How does an antibody grip a surface where water-loving and oily side chains sit side by side? Our target, a stress responsive protein from Eubacteriales, offers helices bearing glutamines, glutamates, methionine and phenylalanine, beside a loop of small residues. Covering polar groups costs them their water, while covering nonpolar ones pays only if the shapes match.

The target sequence: MIKHVVCQKFADKQDAQQAAEMLRALVGVIPSLKSMEVGIDFLGSERSYDLVLIAEFENEEGLHAYDAHPAHGEVRKFIRAHRTGTVSVDFYC

The starting antibody Fv: VH: EVQLVESGGDLVKPGGSLKLSCAASGFTFSSHWMSWVRQTPDKRLEWVATILRTGSYGYYPDTVKGRFTISRDNAKNTLYLQMSSLKSEDTAMYYCTRSIRTGRNYGGAMDYWGQGTSVTVSS VL: NIMMTQSPSSLAVSAGEKVTMNCKSSQSLINYGKGKYSLAWYQQKPGQSPKLLIYWASTRASGVPDRFTGSGSGTDFTLTISSVQTEDLAVYYCHQYLYFFSNTFGGGTKLEIK

Predicted starting complex, target first:
Amino acid sequence: MIKHVVCQKFADKQDAQQAAEMLRALVGVIPSLKSMEVGIDFLGSERSYDLVLIAEFENEEGLHAYDAHPAHGEVRKFIRAHRTGTVSVDFYC
Amino acid sequence: EVQLVESGGDLVKPGGSLKLSCAASGFTFSSHWMSWVRQTPDKRLEWVATILRTGSYGYYPDTVKGRFTISRDNAKNTLYLQMSSLKSEDTAMYYCTRSIRTGRNYGGAMDYWGQGTSVTVSS
Amino acid sequence: NIMMTQSPSSLAVSAGEKVTMNCKSSQSLINYGKGKYSLAWYQQKPGQSPKLLIYWASTRASGVPDRFTGSGSGTDFTLTISSVQTEDLAVYYCHQYLYFFSNTFGGGTKLEIK
């Protein structure tokens, strides 16, 4: 089992809401995506990001298939066009 | 009773602009994905645009991308389509549609359609 | 882009007869989360807007009579009317909605009553 955790930062916070809705729409559409949780930050501190996703995959092959999937590609296109920062951690669990 | 009422269809010249509106009632508008679908004179149906619940960005086929903008005002229960650089092939009946909600699945079937508003692009 | 092909383009039957029409997609319409296919059927009677008949390939929309049955899997889908009524005179469209950024309608099947 792999967890894929990504935090995104946006200049326009409405773009964080749009990204969250797009990410949630991937569940059931991408075969290798076992689960997806998406959160919007409420604290807004200096070190805070705006959005977090927590995705689960069976293995690295599943993570790579998710990354390459056309539906993820559409979400990635929006996020890259609007994000101001991103960080991630991928780990075995 | 769910109602979708389109307006703003008109006769325009090629290169012109037009803004369509769709007034929604009888349901929680902000909880649904909304779309525009047009029917051309040959009776074919063509998807034109979809907007998600948050309303900050729309999705389009290549045929209208860059020329049309879908938007929504959730406070006014209204969906919009701004059309620019209109061409003769944009001549159609334009329908406002609501996507059915089915749990976590999105972009579903269109369970309600308005009566349409007619757009004609002709010199 | 996902292409949708409907057949036949038109047909005519007598009231009470069984009607079958087909819809084919250029790729599988499976939704893995639902275990169902992202395909809908619409009925458009003369002078009216389209009305949803079937979604998820086989789920009947509310108020749709039992004589309308959707079936199929993968890329091949069928709408069946078990005993055609005179009010079923319409054009029938299939629609794929697999991805939120892509919607495609079939070209339609016109049903006439002799």

All the structures and outcomes here are computed predictions, not measurements. H: and L: mark heavy and light chain residues, numbered sequentially along each chain; target residues have no prefix. Each design is compared with the best so far, the template.

## Design 1: H:54 and H:56

We begin in CDR-H2, changing H:Thr54 to Val and H:Ser56 to Val. Both hydroxyl-bearing residues hydrogen-bond to Gln18, and the threonine also rests against Gln17.

The design ranks higher and becomes the template. H:Val54 packs against Gln17 and Gln18, and H:Val56 against Gln14, Gln18 and Phe78, while their backbones hydrogen-bond to Glu21 and Gln18 respectively. Even glutamine offers nonpolar surface, which the pair probably exploits.

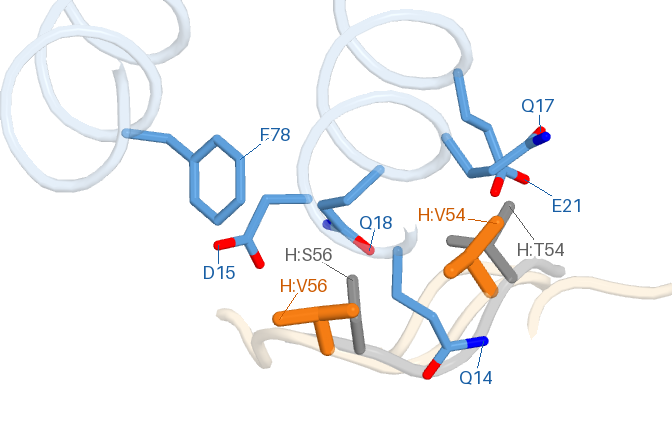
H:Thr54 to Val and H:Ser56 to Val near Gln18 and Phe78, with old side chains gray, new ones orange and target residues blue. The close-ups each come from a single predicted structure, whose polar contacts are dashed; the text follows the consensus of the predictions, so the two can differ.

## Design 2: H:54 and L:100

Next come H:Val54 to His and L:Phe100 to Trp. The valine covers Gln17 and Gln18; the phenylalanine, in CDR-L3, nestles among Met22, Ala25, Glu74 and Val75.

This ranks far lower, and no reliable complex emerges. Either larger side chain could crowd the helices.

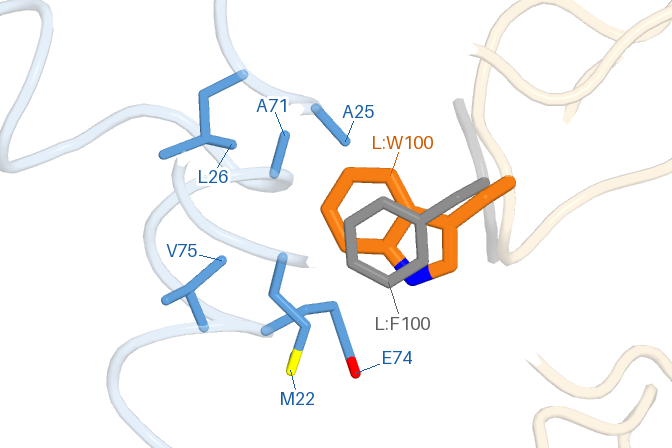
L:Phe100 to Trp beside Met22, Ala25 and Val75.

## Design 3: H:52

H:Leu52 to Ile moves a branch point in a side chain touching Glu21 and Met22.

The modelled interaction gets weaker. Isoleucine touches Gln18 and Glu21 but misses Met22, and H:Val56 loses Phe78. New hydrogen bonds nearby apparently cannot replace that nonpolar packing.

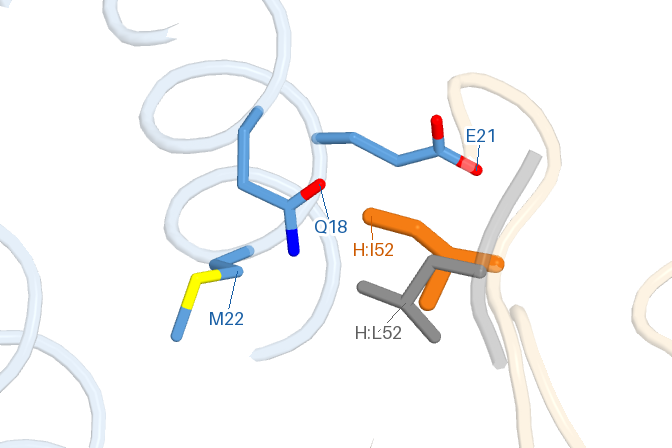
H:Leu52 to Ile with Gln18, Glu21 and Met22.

## Design 4: H:53 and L:101

Now we pair H:Arg53 to Lys with L:Phe101 to Asn. The arginine forms a salt bridge with Glu21, and the phenylalanine lies against Ala71 and Glu74.

The combination is predicted to be severely damaging. Without a trustworthy binding geometry, this design alone cannot say which edit matters.

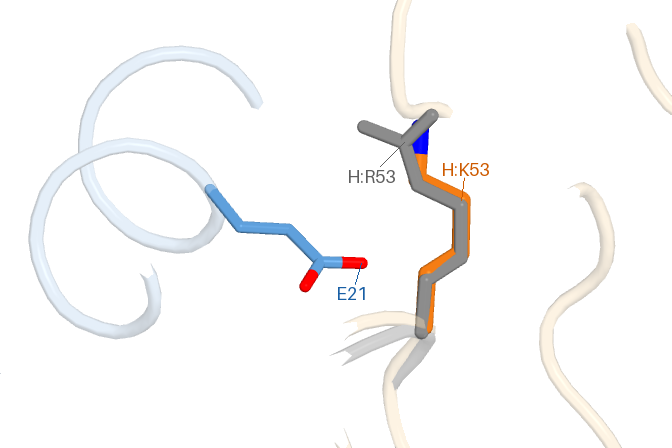
H:Arg53 to Lys beside Glu21.

## Design 5: L:98

In CDR-L3, we change L:Leu98 to Tyr, where leucine only grazes Val29.

The edit is predicted to be advantageous, and we keep it. Tyrosine packs properly against Val29, probably because its ring reaches farther. Elsewhere, H:Tyr57 picks up His82.

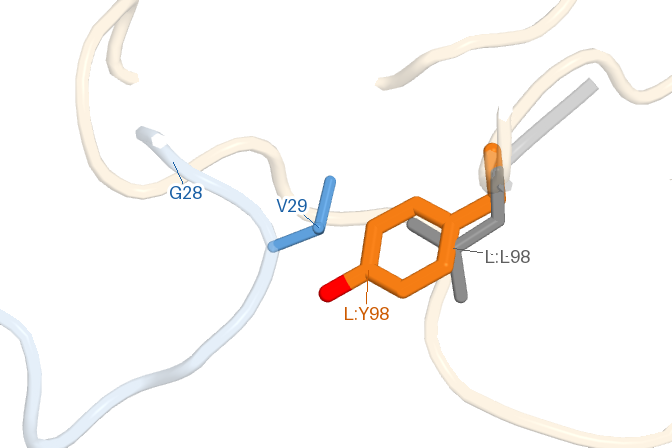
L:Leu98 to Tyr near Gly28 and Val29.

## Design 6: H:57

H:Tyr57 to Thr replaces a ring that touches Phe78 and His82 and hydrogen-bonds to the latter.

The modelled interaction gets stronger, so threonine joins the template. It retains only the Phe78 contact. A smaller residue may let the loop settle, but the contacts do not explain the gain.

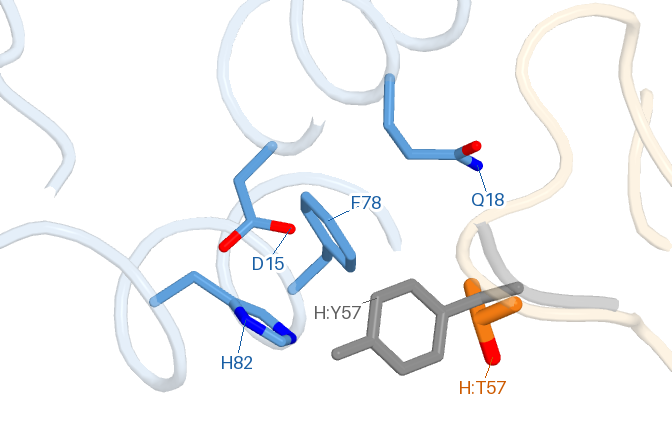
H:Tyr57 to Thr near Phe78 and His82.

## Design 7: L:31 and L:101

Here the edits are L:Asn31 to Ser, in CDR-L1, and L:Phe101 to Thr. The asparagine sits against Gly28, the phenylalanine against Ala71 and Glu74.

The design ranks far lower, with its placement uncertain. Both designs that replace L:Phe101 with something small and polar fare this way, which implicates the ring without isolating it.

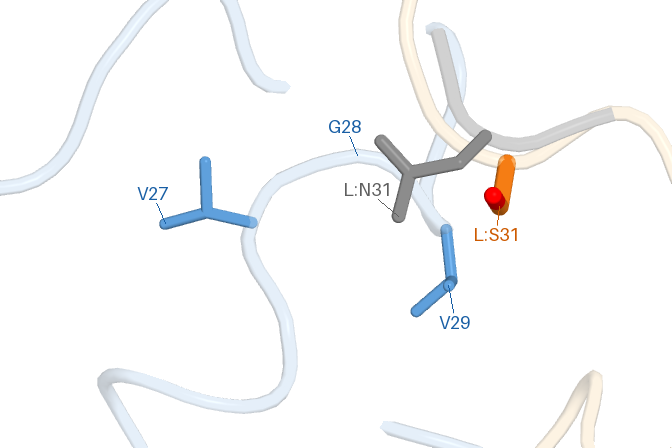
L:Asn31 to Ser near Val27, Gly28 and Val29, overlaid on the template's pose.

## Design 8: H:104 and L:32

We combine H:Arg104 to Glu, in CDR-H3, with L:Tyr32 to Ala. The arginine lies near the similarly charged Arg24. The tyrosine covers Gly28 and Pro31 and makes a backbone-to-backbone hydrogen bond with Gly28.

Together they are predicted to be damaging. Glutamate finds no lasting partner, and alanine keeps only the backbone bond. Lost packing may outweigh any relief from repulsion.

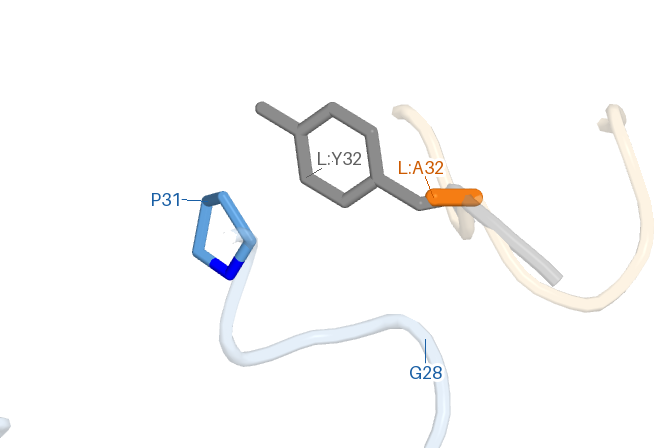
L:Tyr32 to Ala beside Gly28 and Pro31.

## Design 9: H:53

This time H:Arg53 to Lys stands alone. Arginine bridges to Glu21 but also approaches Arg24.

The edit is predicted to be tolerated, ranking about level, and the template stays. Lysine keeps the packing and backbone bond to Glu21, losing both the salt bridge and the repulsion, which may cancel. That points further suspicion at the L:Phe101 edit in design 4.

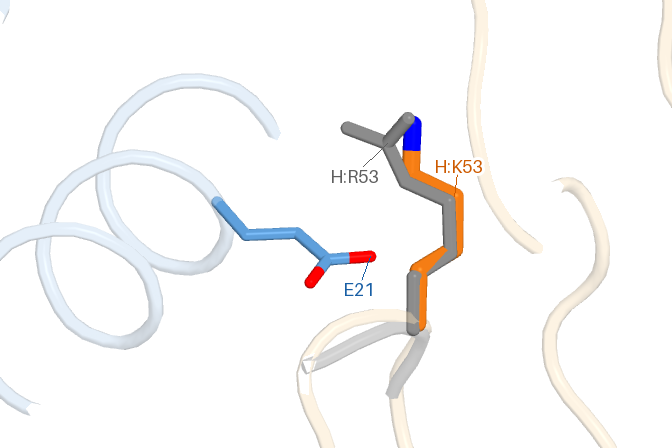
H:Arg53 to Lys next to Glu21.

## Design 10: H:54 and L:98

H:Val54 to Thr and L:Tyr98 to Leu restore starting residues. The valine packs against Gln17 and Gln18, the tyrosine against Val29.

The modelled interaction gets much weaker. Threonine regains its Gln18 hydrogen bond, but H:Val56 loses its own, leucine scarcely reaches Val29, and L:Phe100 leaves Ala25. This fits a preference for packing, though the two edits' shares are unknown.

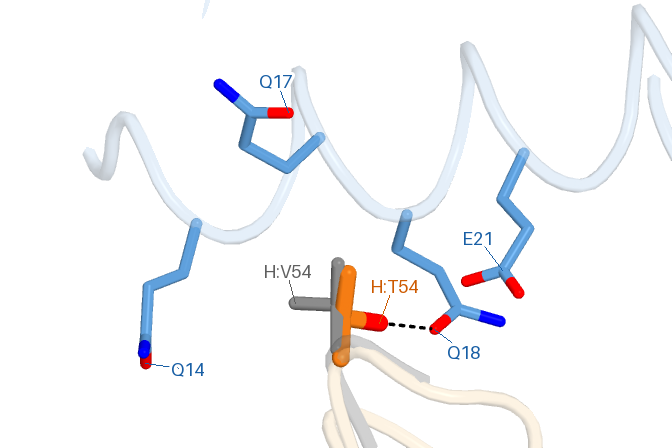
H:Val54 to Thr with Gln17, Gln18 and Glu21.

## Design 11: L:31 and L:32

Back in CDR-L1, we try L:Asn31 to Leu and L:Tyr32 to Arg. Both original residues touch Gly28, and tyrosine also covers Pro31.

The pair ranks lower. Those contacts survive, and arginine adds a hydrogen bond to the Pro31 backbone, but its charge lands near Lys34. Repulsion is plausible, though leucine may contribute.

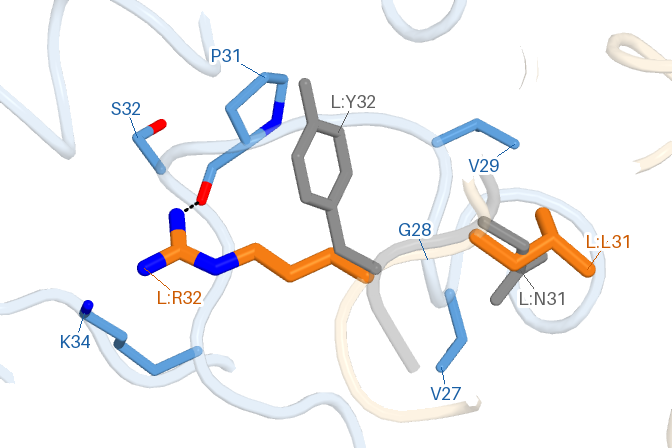
L:Asn31 to Leu and L:Tyr32 to Arg near Gly28, Pro31 and Lys34.

## Design 12: L:99

L:Tyr99 to Phe removes the hydroxyl from a ring touching Val29, His69 and Ala71.

This edit is predicted to be damaging. Phenylalanine keeps the same partners, so the contacts leave the loss unexplained.

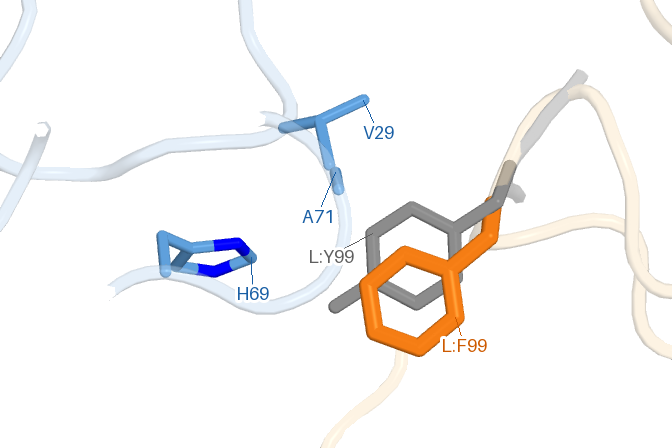
L:Tyr99 to Phe among Val29, His69 and Ala71.

## Design 13: H:106 and L:100

Consider H:Tyr106 to Ala with L:Phe100 to Glu. The tyrosine just brushes Glu21, while the phenylalanine contacts Met22, Ala25, Glu74 and Val75.

The design ranks far lower and yields no dependable structure of the complex. Burying a carboxylate in a mostly nonpolar patch beside Glu74 is probably costly, although the tyrosine could matter too.

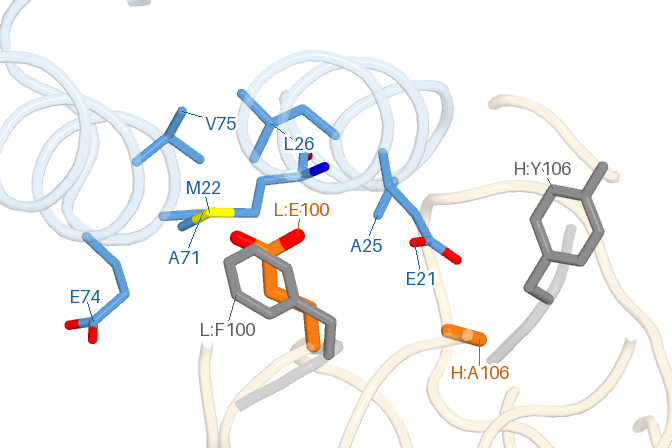
H:Tyr106 to Ala and L:Phe100 to Glu near Glu21, Met22 and Glu74, overlaid on the template's pose.

## Design 14: H:56

H:Val56 to His alters the residue packed against Gln14, Gln18 and Phe78.

The modelled interaction gets much weaker. Histidine gains hydrogen bonds to Gln14 and Asp15 but gives up Phe78, which the starting serine also missed. Exposed hydrogen bonds compete with water, so the nonpolar contact is likely worth more.

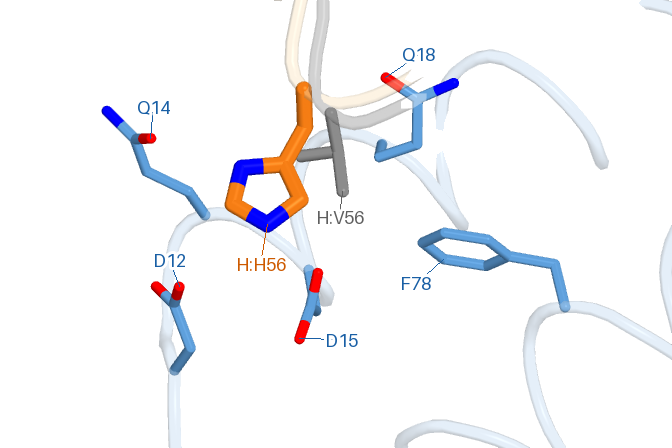
H:Val56 to His near Gln14, Asp15, Gln18 and Phe78.

## Design 15: H:59 and L:33

We make H:Tyr59 to Phe and L:Gly33 to Val. The tyrosine rests on Met22, and the glycine hardly touches Gly28.

The design ranks higher, and both edits stay. Phenylalanine holds Met22, while valine packs against Val27 and Gly28. Fuller coverage of the loop may explain the gain, but neither edit is tested alone.

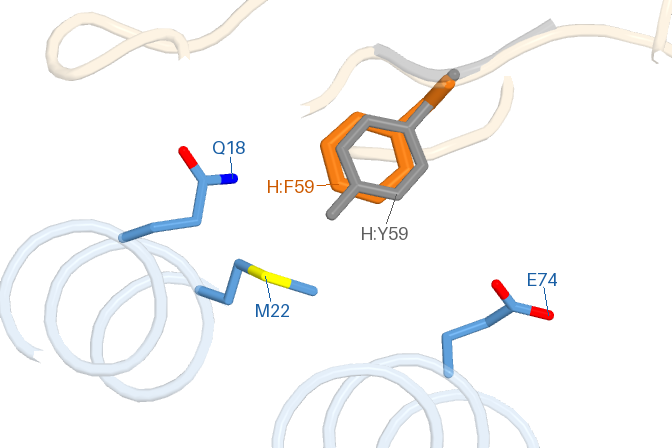
H:Tyr59 to Phe with Gln18, Met22 and Glu74.

That last design is the best overall and ranks far higher than the start, with a confidently predicted interface. It carries H:Val54, H:Val56, H:Thr57, H:Phe59, L:Val33 and L:Tyr98.

The final sequence: VH: EVQLVESGGDLVKPGGSLKLSCAASGFTFSSHWMSWVRQTPDKRLEWVATILRVGVTGFYPDTVKGRFTISRDNAKNTLYLQMSSLKSEDTAMYYCTRSIRTGRNYGGAMDYWGQGTSVTVSS VL: NIMMTQSPSSLAVSAGEKVTMNCKSSQSLINYVKGKYSLAWYQQKPGQSPKLLIYWASTRASGVPDRFTGSGSGTDFTLTISSVQTEDLAVYYCHQYYYFFSNTFGGGTKLEIK

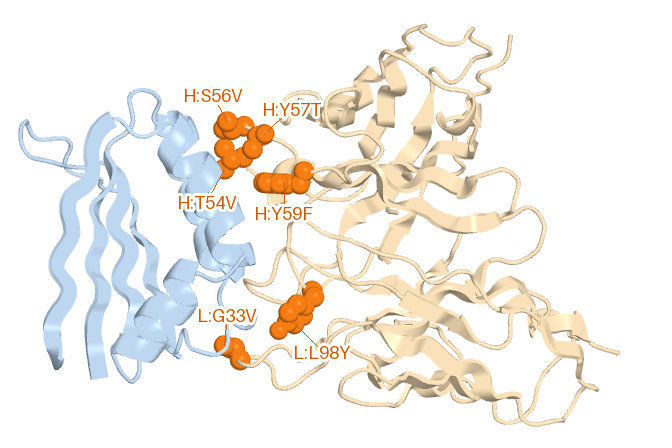
The final complex, with the target pale blue, the antibody pale orange and side chains that differ from the start as orange spheres.

So what does this target want? Along Gln14 to Met22 and at Phe78, the predictions favor compact packing: valines at H:54 and H:56, leucine at H:52 and threonine at H:57. Glu21 takes hydrogen bonds from H:Trp33 and the CDR-H2 backbone, and either arginine or lysine serves at H:53.

From Val27 to Pro31, they favor coverage by L:Tyr32, L:Tyr98, L:Tyr99 and possibly L:Val33. L:Phe100 and L:Phe101 cover the helices around Met22, Ala71 and Val75 and seem best retained, though they are only tested in paired edits.

The predictions discourage trading nonpolar packing for exposed hydrogen bonds and removing the L:Tyr99 hydroxyl. More tentatively, they warn against bulk or charge at L:100, small polar residues at L:101, and positive charge near Lys34.